# Side-chain changes in a minibinder against tRNA (guanine-N(1)-)-methyltransferase

The target was bacterial tRNA (guanine-N(1)-)-methyltransferase.

Target sequence: MTWHVNILTLFPDMFPGCLGQSLSGKALEKGIWSFKTVNIRDFGEGVHKSVDDTPYGGGAGMVMRADVIEKALLSLDAPGSRKIYLSPRGKPLTQKLAQELSETPEITLLCGRYEGVDQRLLDAHDLEEISIGDYVLSGGEPAALILMDACIRLLPGVLGNMETPVEESFTENRLEYPHYTRPAKWTAADGKTWEVPAVLQSGDHAKIKAWRAEQSENITKARRPDLLTTEATEKKKRNTEY

Starting binder sequence: MSEYKKRLRKRLLEIYKVLDAIQKALKELIDELEEEAAKSGGKEKEEIEKDIKELREIKKVVRNAAFAVMNMYRALQ

Backbone model:
């Protein structure tokens, strides 16, 4: 069984990029996942293979044309694929969403350039907008690589079975607990000695689990309190709907 | 592409759309049960969580079928 990604881009040579290395690269060789790029430029108009034009209503920059992108999209012959546009306007890529996408056998990623793509293309073909963060990139290709990496690592046979769903089922709205390894005491370059927390050296797995859950909660409160507020808001909204 | 393969691909896509809809229905049911488990405690919660586990196994079987169908669809070029 193969997870397949179609990529509409002006820069096909960016793929597989970093995904051609390490575990994702081995997974590609094994056929656990596969990809196809379509160069949007090939569908451009005229001698210059034009793919963009000035925005209606004025404004700086250029917008990718709906007709050009549509031709590229239809050339894939992938009508059953889930279609995604990488955009800072999109819903956040979460671990839950990455899991859902990894369970979809075929997805299509549209990578935009310039100011973005004509809205009519997104509406006509029901493209979902997904964001990898609250910042603007020079194009969608880095975001597509991030989305692909998040999905590929979830596919059976990529990471092996050591990272089971047990730890992922703990907290989907919590930051990961801190990690420690050998040596138990480390003297840093400034001469200060740092020790691994005693509980992690105790061999008491119930206490270790409790400690890790407490660390995850405290770190989330300190760094990402919005994850906890979002969880409470979602529970309140569901209760109100009854 | 042969006429036979064109018809087969069309039917496979129709079958995939049904499998995808079943997966969405199972996801909605699992989400509802997860909410109910969060409001429950003790033995009742444990029973709901056991049912969720079984539904996830069923959904996994449907997902595997959906992958097989779409892998076949792509191979019939």
């Amino acid at each position: 069984m193969t997870w397949h990604v179609n990529i509409l881009t002006l820069f096909p040579d960016m793929f597989p990029g970093c995904l051609g290395q390490s575990l994702s690269g081995k997974a590609l060789e094994k056929g656990i996942w596969s990809f196809k790029t379509v160069n949007i430029r090939d569908f451009g108009e005229g001698v210059h293979k034009s793919v963009d034009d000035t925005p209606y209503g004025g404004g700086a920059g250029m917008v990718m044309r709906a007709d050009v992108i549509e031709k590229a999209l239809l050339s894939l012959d992938a009508p059953g694929s889930r279609k995604i546009y990488l955009s800072p306007r999109g819903k956040p890529l979460t671990q839950k969403l990455a899991q859902e996408l990894s369970e979809t056998p075929e997805i299509t990623l549209l990578c935009g350039r310039y100011e973005g793509v004509d809205q009519r293309l997104l509406d006509a073909h029901d493209l979902e907008e997904i964001s990898i963060g609250d910042y603007v990139l020079s194009g969608g290709e880095p975001a597509a690589l991030i989305l692909m990496d998040a999905c590929i690592r979830l596919l059976p046979g990529v990471l092996g079975n050591m990272e089971t769903p047990v730890e992922e089922s703990f907290t989907e709205n919590r930051l990961e607990y801190p990690h420690y390894t050998r040596p138990a005491k480390w003297t840093a370059a400034d001469g200060k000695t740092w020790e691994v927390p005693a509980v992690l050296q105790s061999g008491d797995h119930a206490k270790i689990k409790a400690w890790r859950a407490e660390q995850s909660e405290n770190i989330t409160k300190a760094r990402r309190p919005d994850l906890l507020t979002t969880e409470a808001t979602e529970k309140k909204k569901r209760n109100t709907e009854y | 592409m042969s006429e036979y393969k064109k018809r087969l691909r069309k039917r496979l896509l129709e079958i995939y759309k049904v499998l995808d809809a079943i997966q969405k229905a199972l996801k909605e049911l699992i989400d509802e049960l997860e909410e109910e488990a969060a409001k429950s405690g003790g033995k009742e919660k444990e029973e709901i969580e056991k049912d969720i586990k079984e539904l996830r196994e069923i959904k996994k079987v449907v997902r595997n079928a959906a992958f097989a169908v779409m892998n076949m669809y792509r191979a019939l070029q």

Nothing here was measured; every structure and every effect on binding is a computed prediction.

## p.Tyr16Val

The change p.Tyr16Val was predicted to be strongly unfavorable for binding. Tyr16, in the binder's first helix, had rested against target Pro105, whereas the valine variant could not be placed reliably on the target. Aromatic rings stack well on proline, and valine was probably too short to do the same job. The starting sequence remained the working design.

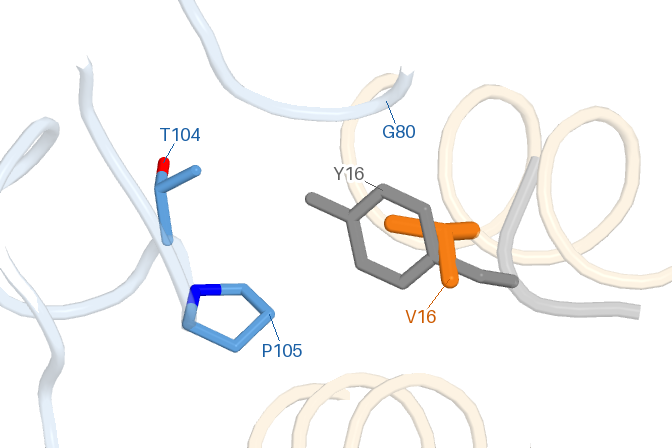
The p.Tyr16Val site, with the old side chain in gray, the new one in orange, and target Gly80, Thr104 and Pro105 in blue. The close-ups each come from a single predicted structure, whose polar contacts are dashed; the discussion ignores those that don't recur across predictions.

## p.Leu13Ser, p.Phe67Ile, p.Met70Gly and p.Asn71Ser

The binder was changed by p.Leu13Ser, p.Phe67Ile, p.Met70Gly and p.Asn71Ser, and a severe impairment of predicted binding followed. Binder Leu13 had touched target Pro79. In the second helix, Phe67 had covered target Met1 to Trp3 and Glu103 to Pro105, Met70 had met target Pro105, and Asn71 had hydrogen-bonded to the backbone of target Thr2. No dependable complex emerged, and the variant was dropped. Lost nonpolar surface was a plausible cause, although no single change could be blamed.

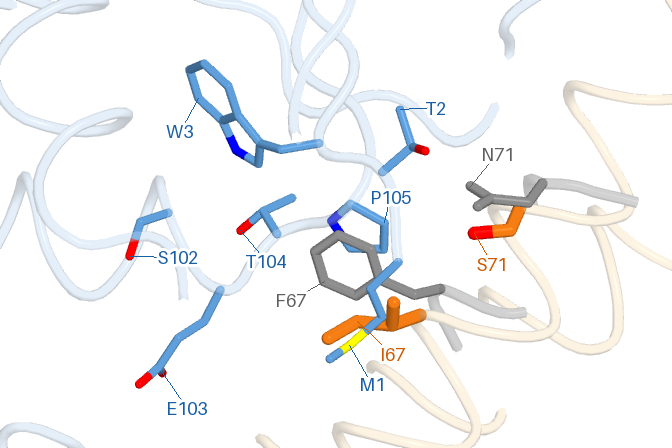
The changes p.Phe67Ile and p.Asn71Ser beside target Met1 to Trp3 and Ser102 to Pro105.

## p.Asn64Asp, p.Met70Arg, p.Asn71Asp and p.Gln77Lys

When the binder took on p.Asn64Asp, p.Met70Arg, p.Asn71Asp and p.Gln77Lys, its modelled engagement with the target was impaired. Binder Asp64 still lay against target Met1, Arg70 hydrogen-bonded to the target backbone at Thr2 and Pro105, and the terminal Lys77 reached target Asp77. Binder Asp71, however, lost the asparagine's bond to target Thr2.

Elsewhere, binder Asp31 and Arg74 gained salt bridges to target Lys96 and Glu106, respectively, while binder Arg63 lost its bridge to target Glu103. The new polar contacts apparently did not repay the losses, and the set was not kept.

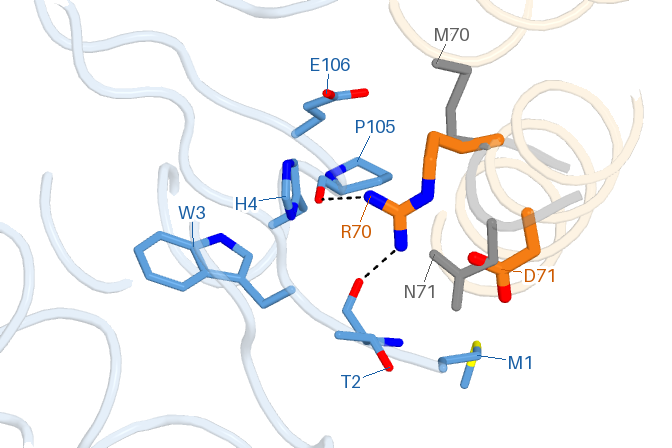
The changes p.Met70Arg and p.Asn71Asp with target Met1 to His4, Pro105 and Glu106.

## p.Lys53Glu

All told, the p.Lys53Glu variant was predicted to bind about as well as the working design. Neither side chain at this second-helix position made lasting contact with the target, which probably explained why reversing the charge mattered little. Lys53 stayed.

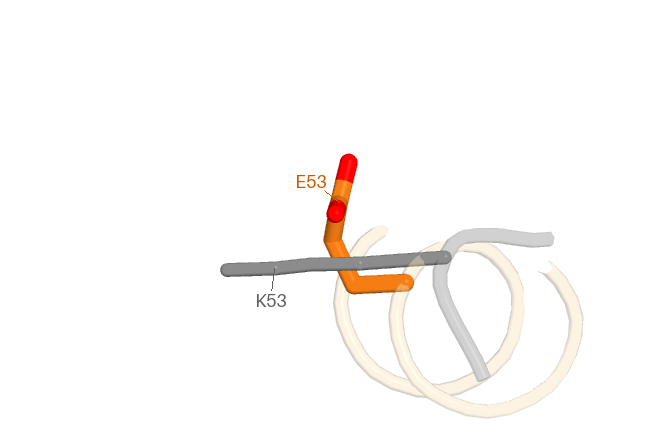
The p.Lys53Glu site, with no target residue near enough to be drawn.

## p.Phe67Asp

The p.Phe67Asp variant showed far poorer predicted binding. The binder's phenyl ring had spanned the target's first three residues and its Glu103 to Pro105 segment; with aspartate, no credible bound arrangement was found. A small carboxylate is costly to bury and was probably also repelled by target Glu103. Phe67 was retained.

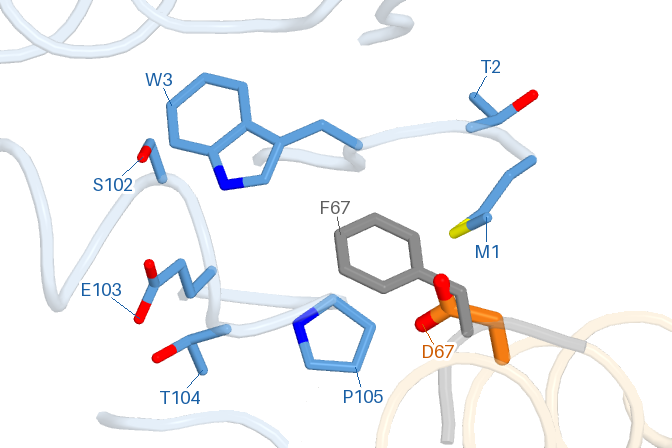
The change p.Phe67Asp among target Met1 to Trp3 and Ser102 to Pro105.

## p.Lys39Glu, p.Arg63Gln, p.Phe67Leu and p.Arg74Thr

The computed effect of p.Lys39Glu, p.Arg63Gln, p.Phe67Leu and p.Arg74Thr was highly unfavorable for binding. Binder Lys39 had only grazed target Tyr242, but Arg63 had paired with target Glu103, and Arg74 had hydrogen-bonded to target His4. Leucine kept binder position 67 nonpolar while removing its broad ring. The variant had no trustworthy placement, perhaps because these losses added up, and it was discarded.

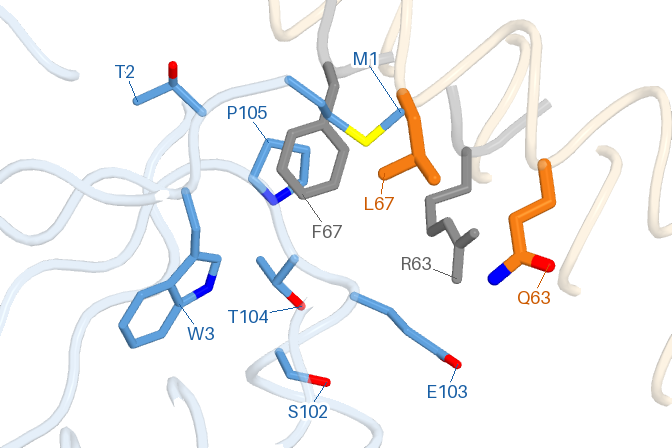
The changes p.Phe67Leu and p.Arg63Gln near target Met1 to Trp3 and Ser102 to Pro105.

## p.Lys60Phe

The binder was changed by p.Lys60Phe, and predicted binding was enhanced. Lys60, in the second helix, had found no stable partner, whereas phenylalanine settled against target loop residues Pro156, Thr164 and Pro165. Binder Arg63 exchanged its salt bridge with target Glu103 for a backbone hydrogen bond at target Ser102 and contact with target Pro156. The ring probably helped by covering an unused, proline-rich surface. This variant became the working design.

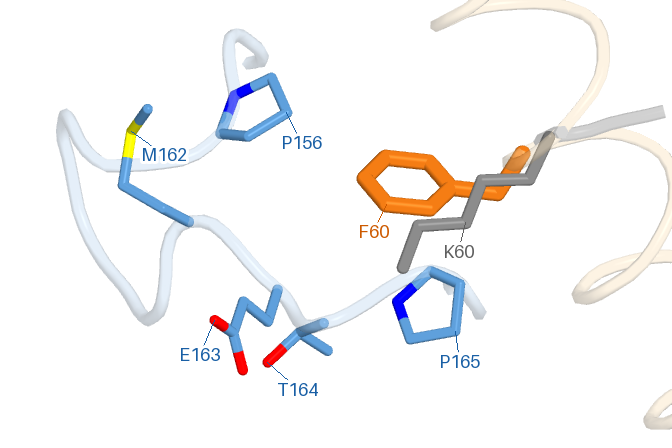
The change p.Lys60Phe with target Pro156 and Met162 to Pro165.

## p.Glu34His

With p.Glu34His, the binder's expected engagement with the target was essentially preserved. Neither glutamate nor histidine at this first-helix site held a persistent target contact, so there seemed little to gain or lose. The working design kept Glu34.

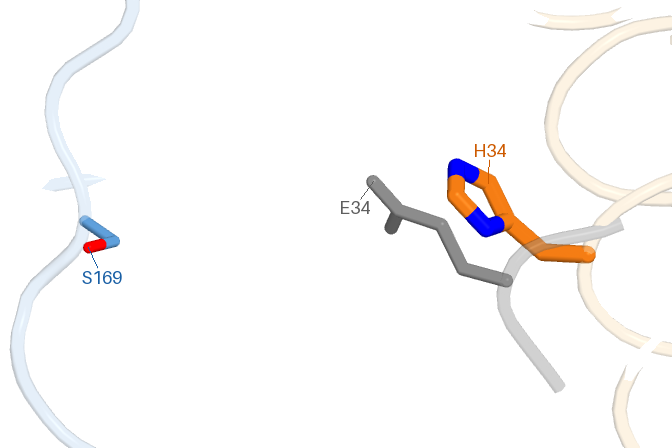
The change p.Glu34His with target Ser169.

## p.Gln23Leu

Overall, the p.Gln23Leu variant bound much like the working design in the prediction. Gln23, in the first helix, had hydrogen-bonded to the backbone of target Glu103, a residue that leucine merely brushed. Binder Arg63 also lost its bond to target Ser102. These bonds apparently contributed little net stability, as is common where water competes for them. The change was not adopted.

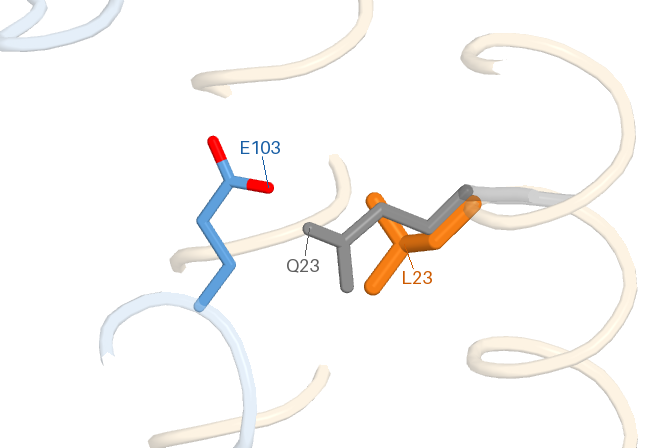
The change p.Gln23Leu beside target Glu103.

## p.Asn71Glu

The p.Asn71Glu variant showed practically unchanged predicted binding. Glutamate maintained the asparagine's hydrogen bond to the backbone of target Thr2. Negative charge was thus tolerated here, suggesting that the earlier Asp71 had lost the bond through its geometry or its accompanying changes. Asn71 remained.

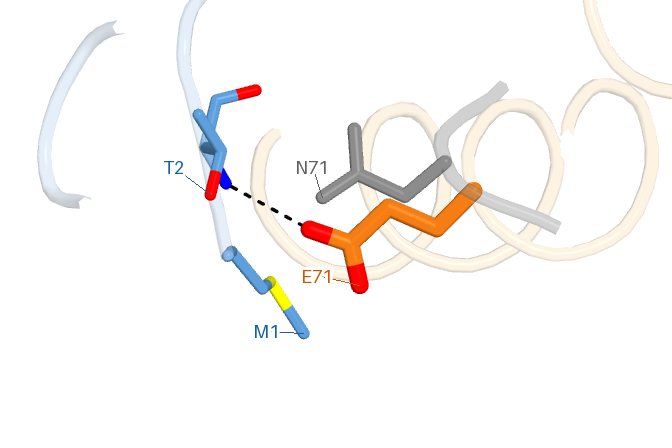
The change p.Asn71Glu beside target Met1 and Thr2.

## p.Phe60Met

The change p.Phe60Met was computed to be unfavorable for binding. Phenylalanine had covered target Pro156, Thr164 and Pro165, but methionine kept no consistent hold on the target. Since lysine had also failed to engage, this patch seemed to prefer a broad, rigid ring to a flexible chain, even a nonpolar one. Phe60 stayed.

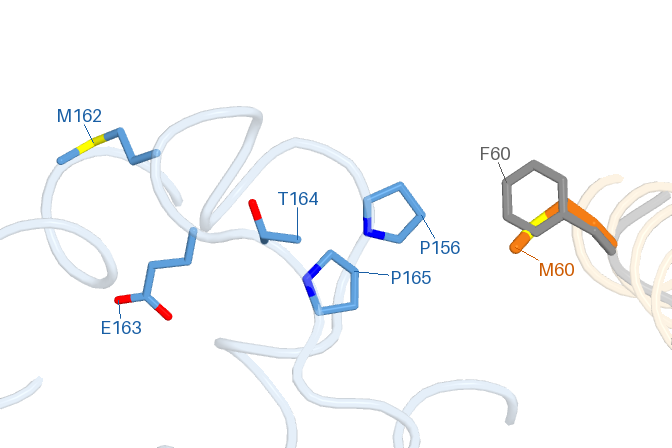
The change p.Phe60Met with target Pro156 and Met162 to Pro165.

## p.Lys27Trp

The binder received p.Lys27Trp, and an enhancement of predicted binding followed. In the working design, first-helix Lys27 had sat near the like charge of target Lys96. Tryptophan instead lay against target Glu100 and Glu103 and hydrogen-bonded to the latter. An indole can cover the methylene groups of glutamate while donating a hydrogen bond, and relief of repulsion may also have helped. Trp27 joined Phe60 in the working design.

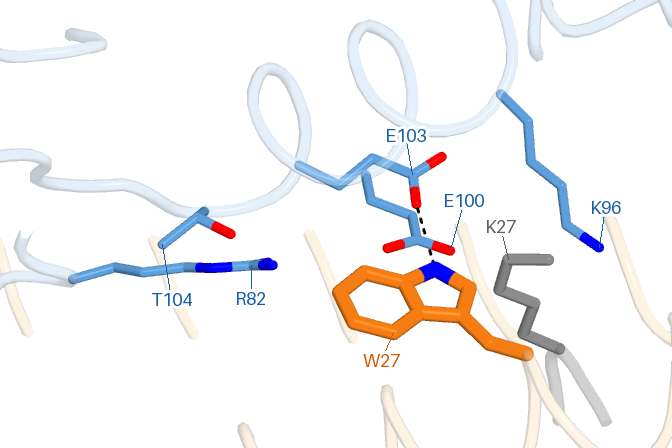
The change p.Lys27Trp among target Arg82, Lys96, Glu100, Glu103 and Thr104.

## p.Tyr16Glu

Once the binder took on p.Tyr16Glu, its modelled engagement was greatly impaired. Glutamate scarcely reached target Pro105, the tyrosine's partner. Binder Trp27 and Asn71 lost their hydrogen bonds to target Glu103 and Thr2, respectively, and binder Arg74 traded a salt bridge with target Glu106 for a backbone bond at target Thr2. Because nonpolar valine had also fared badly, the missing ring was a likelier explanation than charge alone. Tyr16 was kept.

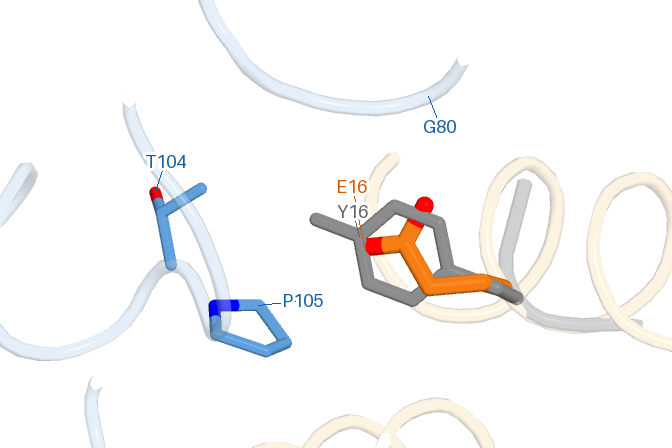
The change p.Tyr16Glu with target Gly80, Thr104 and Pro105.

## p.Lys59Ile, p.Asn64Trp, p.Ala66Phe and p.Arg74Thr

All told, the variant with p.Lys59Ile, p.Asn64Trp, p.Ala66Phe and p.Arg74Thr was predicted to bind far more weakly. Binder Lys59 had formed salt bridges with target Glu103 and Glu167, and Arg74 had engaged target His4 and Glu106. Binder Asn64 had rested on target Met1, while Ala66 had just reached target Pro105. The variant's position on the target was uncertain, so lost charge pairing could not be distinguished from crowding by the new rings. None of the changes was carried forward.

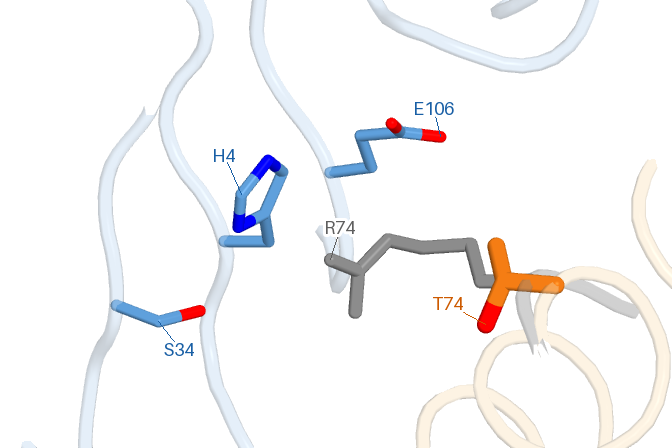
The change p.Arg74Thr, overlaid on the earlier design's pose, with target His4, Ser34 and Glu106.

## p.Gln23Met, p.Lys45Arg, p.Ala66Ser and p.Met70Tyr

The variant with p.Gln23Met, p.Lys45Arg, p.Ala66Ser and p.Met70Tyr showed better predicted binding. Binder Tyr70 kept methionine's contacts with target Gly80 and Pro105, adding packing and a hydrogen bond at target Glu106. Binder Met23 leaned on target Glu103 in place of glutamine's backbone bond, Ser66 skimmed target Glu103 and Pro105, and position 45 remained without a steady partner.

Binder Glu34 gained a salt bridge to target Lys96, and binder Lys59 settled against target Glu103, while binder Leu13 and Tyr73 left target Pro79. Tyr70 offered a plausible explanation for the gain but was never tested alone. All four changes were kept.

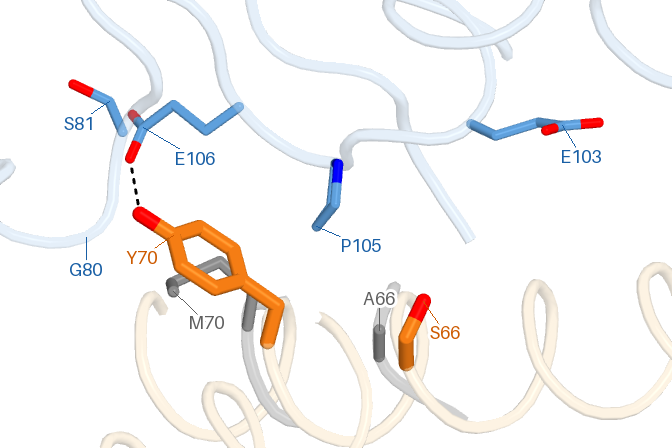
The changes p.Met70Tyr and p.Ala66Ser with target Gly80, Ser81, Glu103, Pro105 and Glu106.

## The resulting design

The best design combined p.Gln23Met, p.Lys27Trp, p.Lys45Arg, p.Lys60Phe, p.Ala66Ser and p.Met70Tyr. Its predicted binding was far better than that of the starting binder, and its interface was modelled with confidence.

Final binder sequence: MSEYKKRLRKRLLEIYKVLDAIMKALWELIDELEEEAAKSGGKEREEIEKDIKELREIKFVVRNASFAVYNMYRALQ

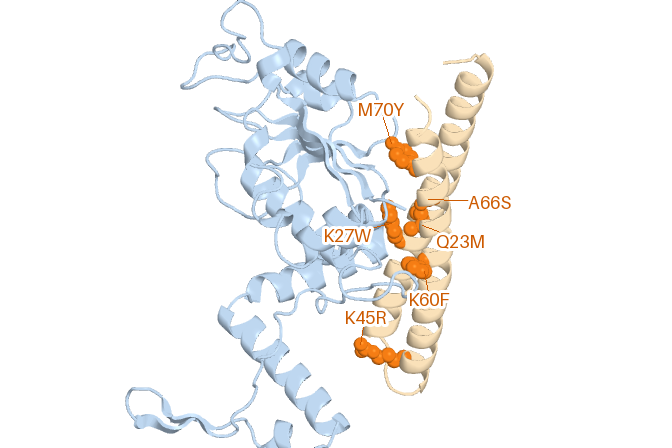
The final complex, with the target in pale blue, the binder in pale orange, and side chains that differ from the start as orange spheres.

## What the predictions favored

The predictions favored aromatic side chains on the target's proline-bearing loops. Binder Tyr16 and Phe67 anchored the interface around target Pro105, with Phe67 also covering the target's amino terminus, and binder Phe60 extended it to target Pro156 and Pro165. Binder Trp27 combined packing with a hydrogen bond to a target glutamate, as did Tyr70, although only Trp27 was tested in isolation.

Around these rings, the favored design matched charges: binder Arg9 with target Asp77, Arg56 and Lys59 with target Glu167, Arg74 with target Glu106, Asp31 and Glu34 with target Lys96, and Glu35 with target Arg238. The individual worth of these pairs was not established, and binder positions 23, 34, 53 and 71 each tolerated a single substitution.

The predictions argued against giving up the rings at binder positions 16, 60 and 67, against placing a carboxylate at 16 or 67, and against assuming that extra polar contacts alone would improve a design.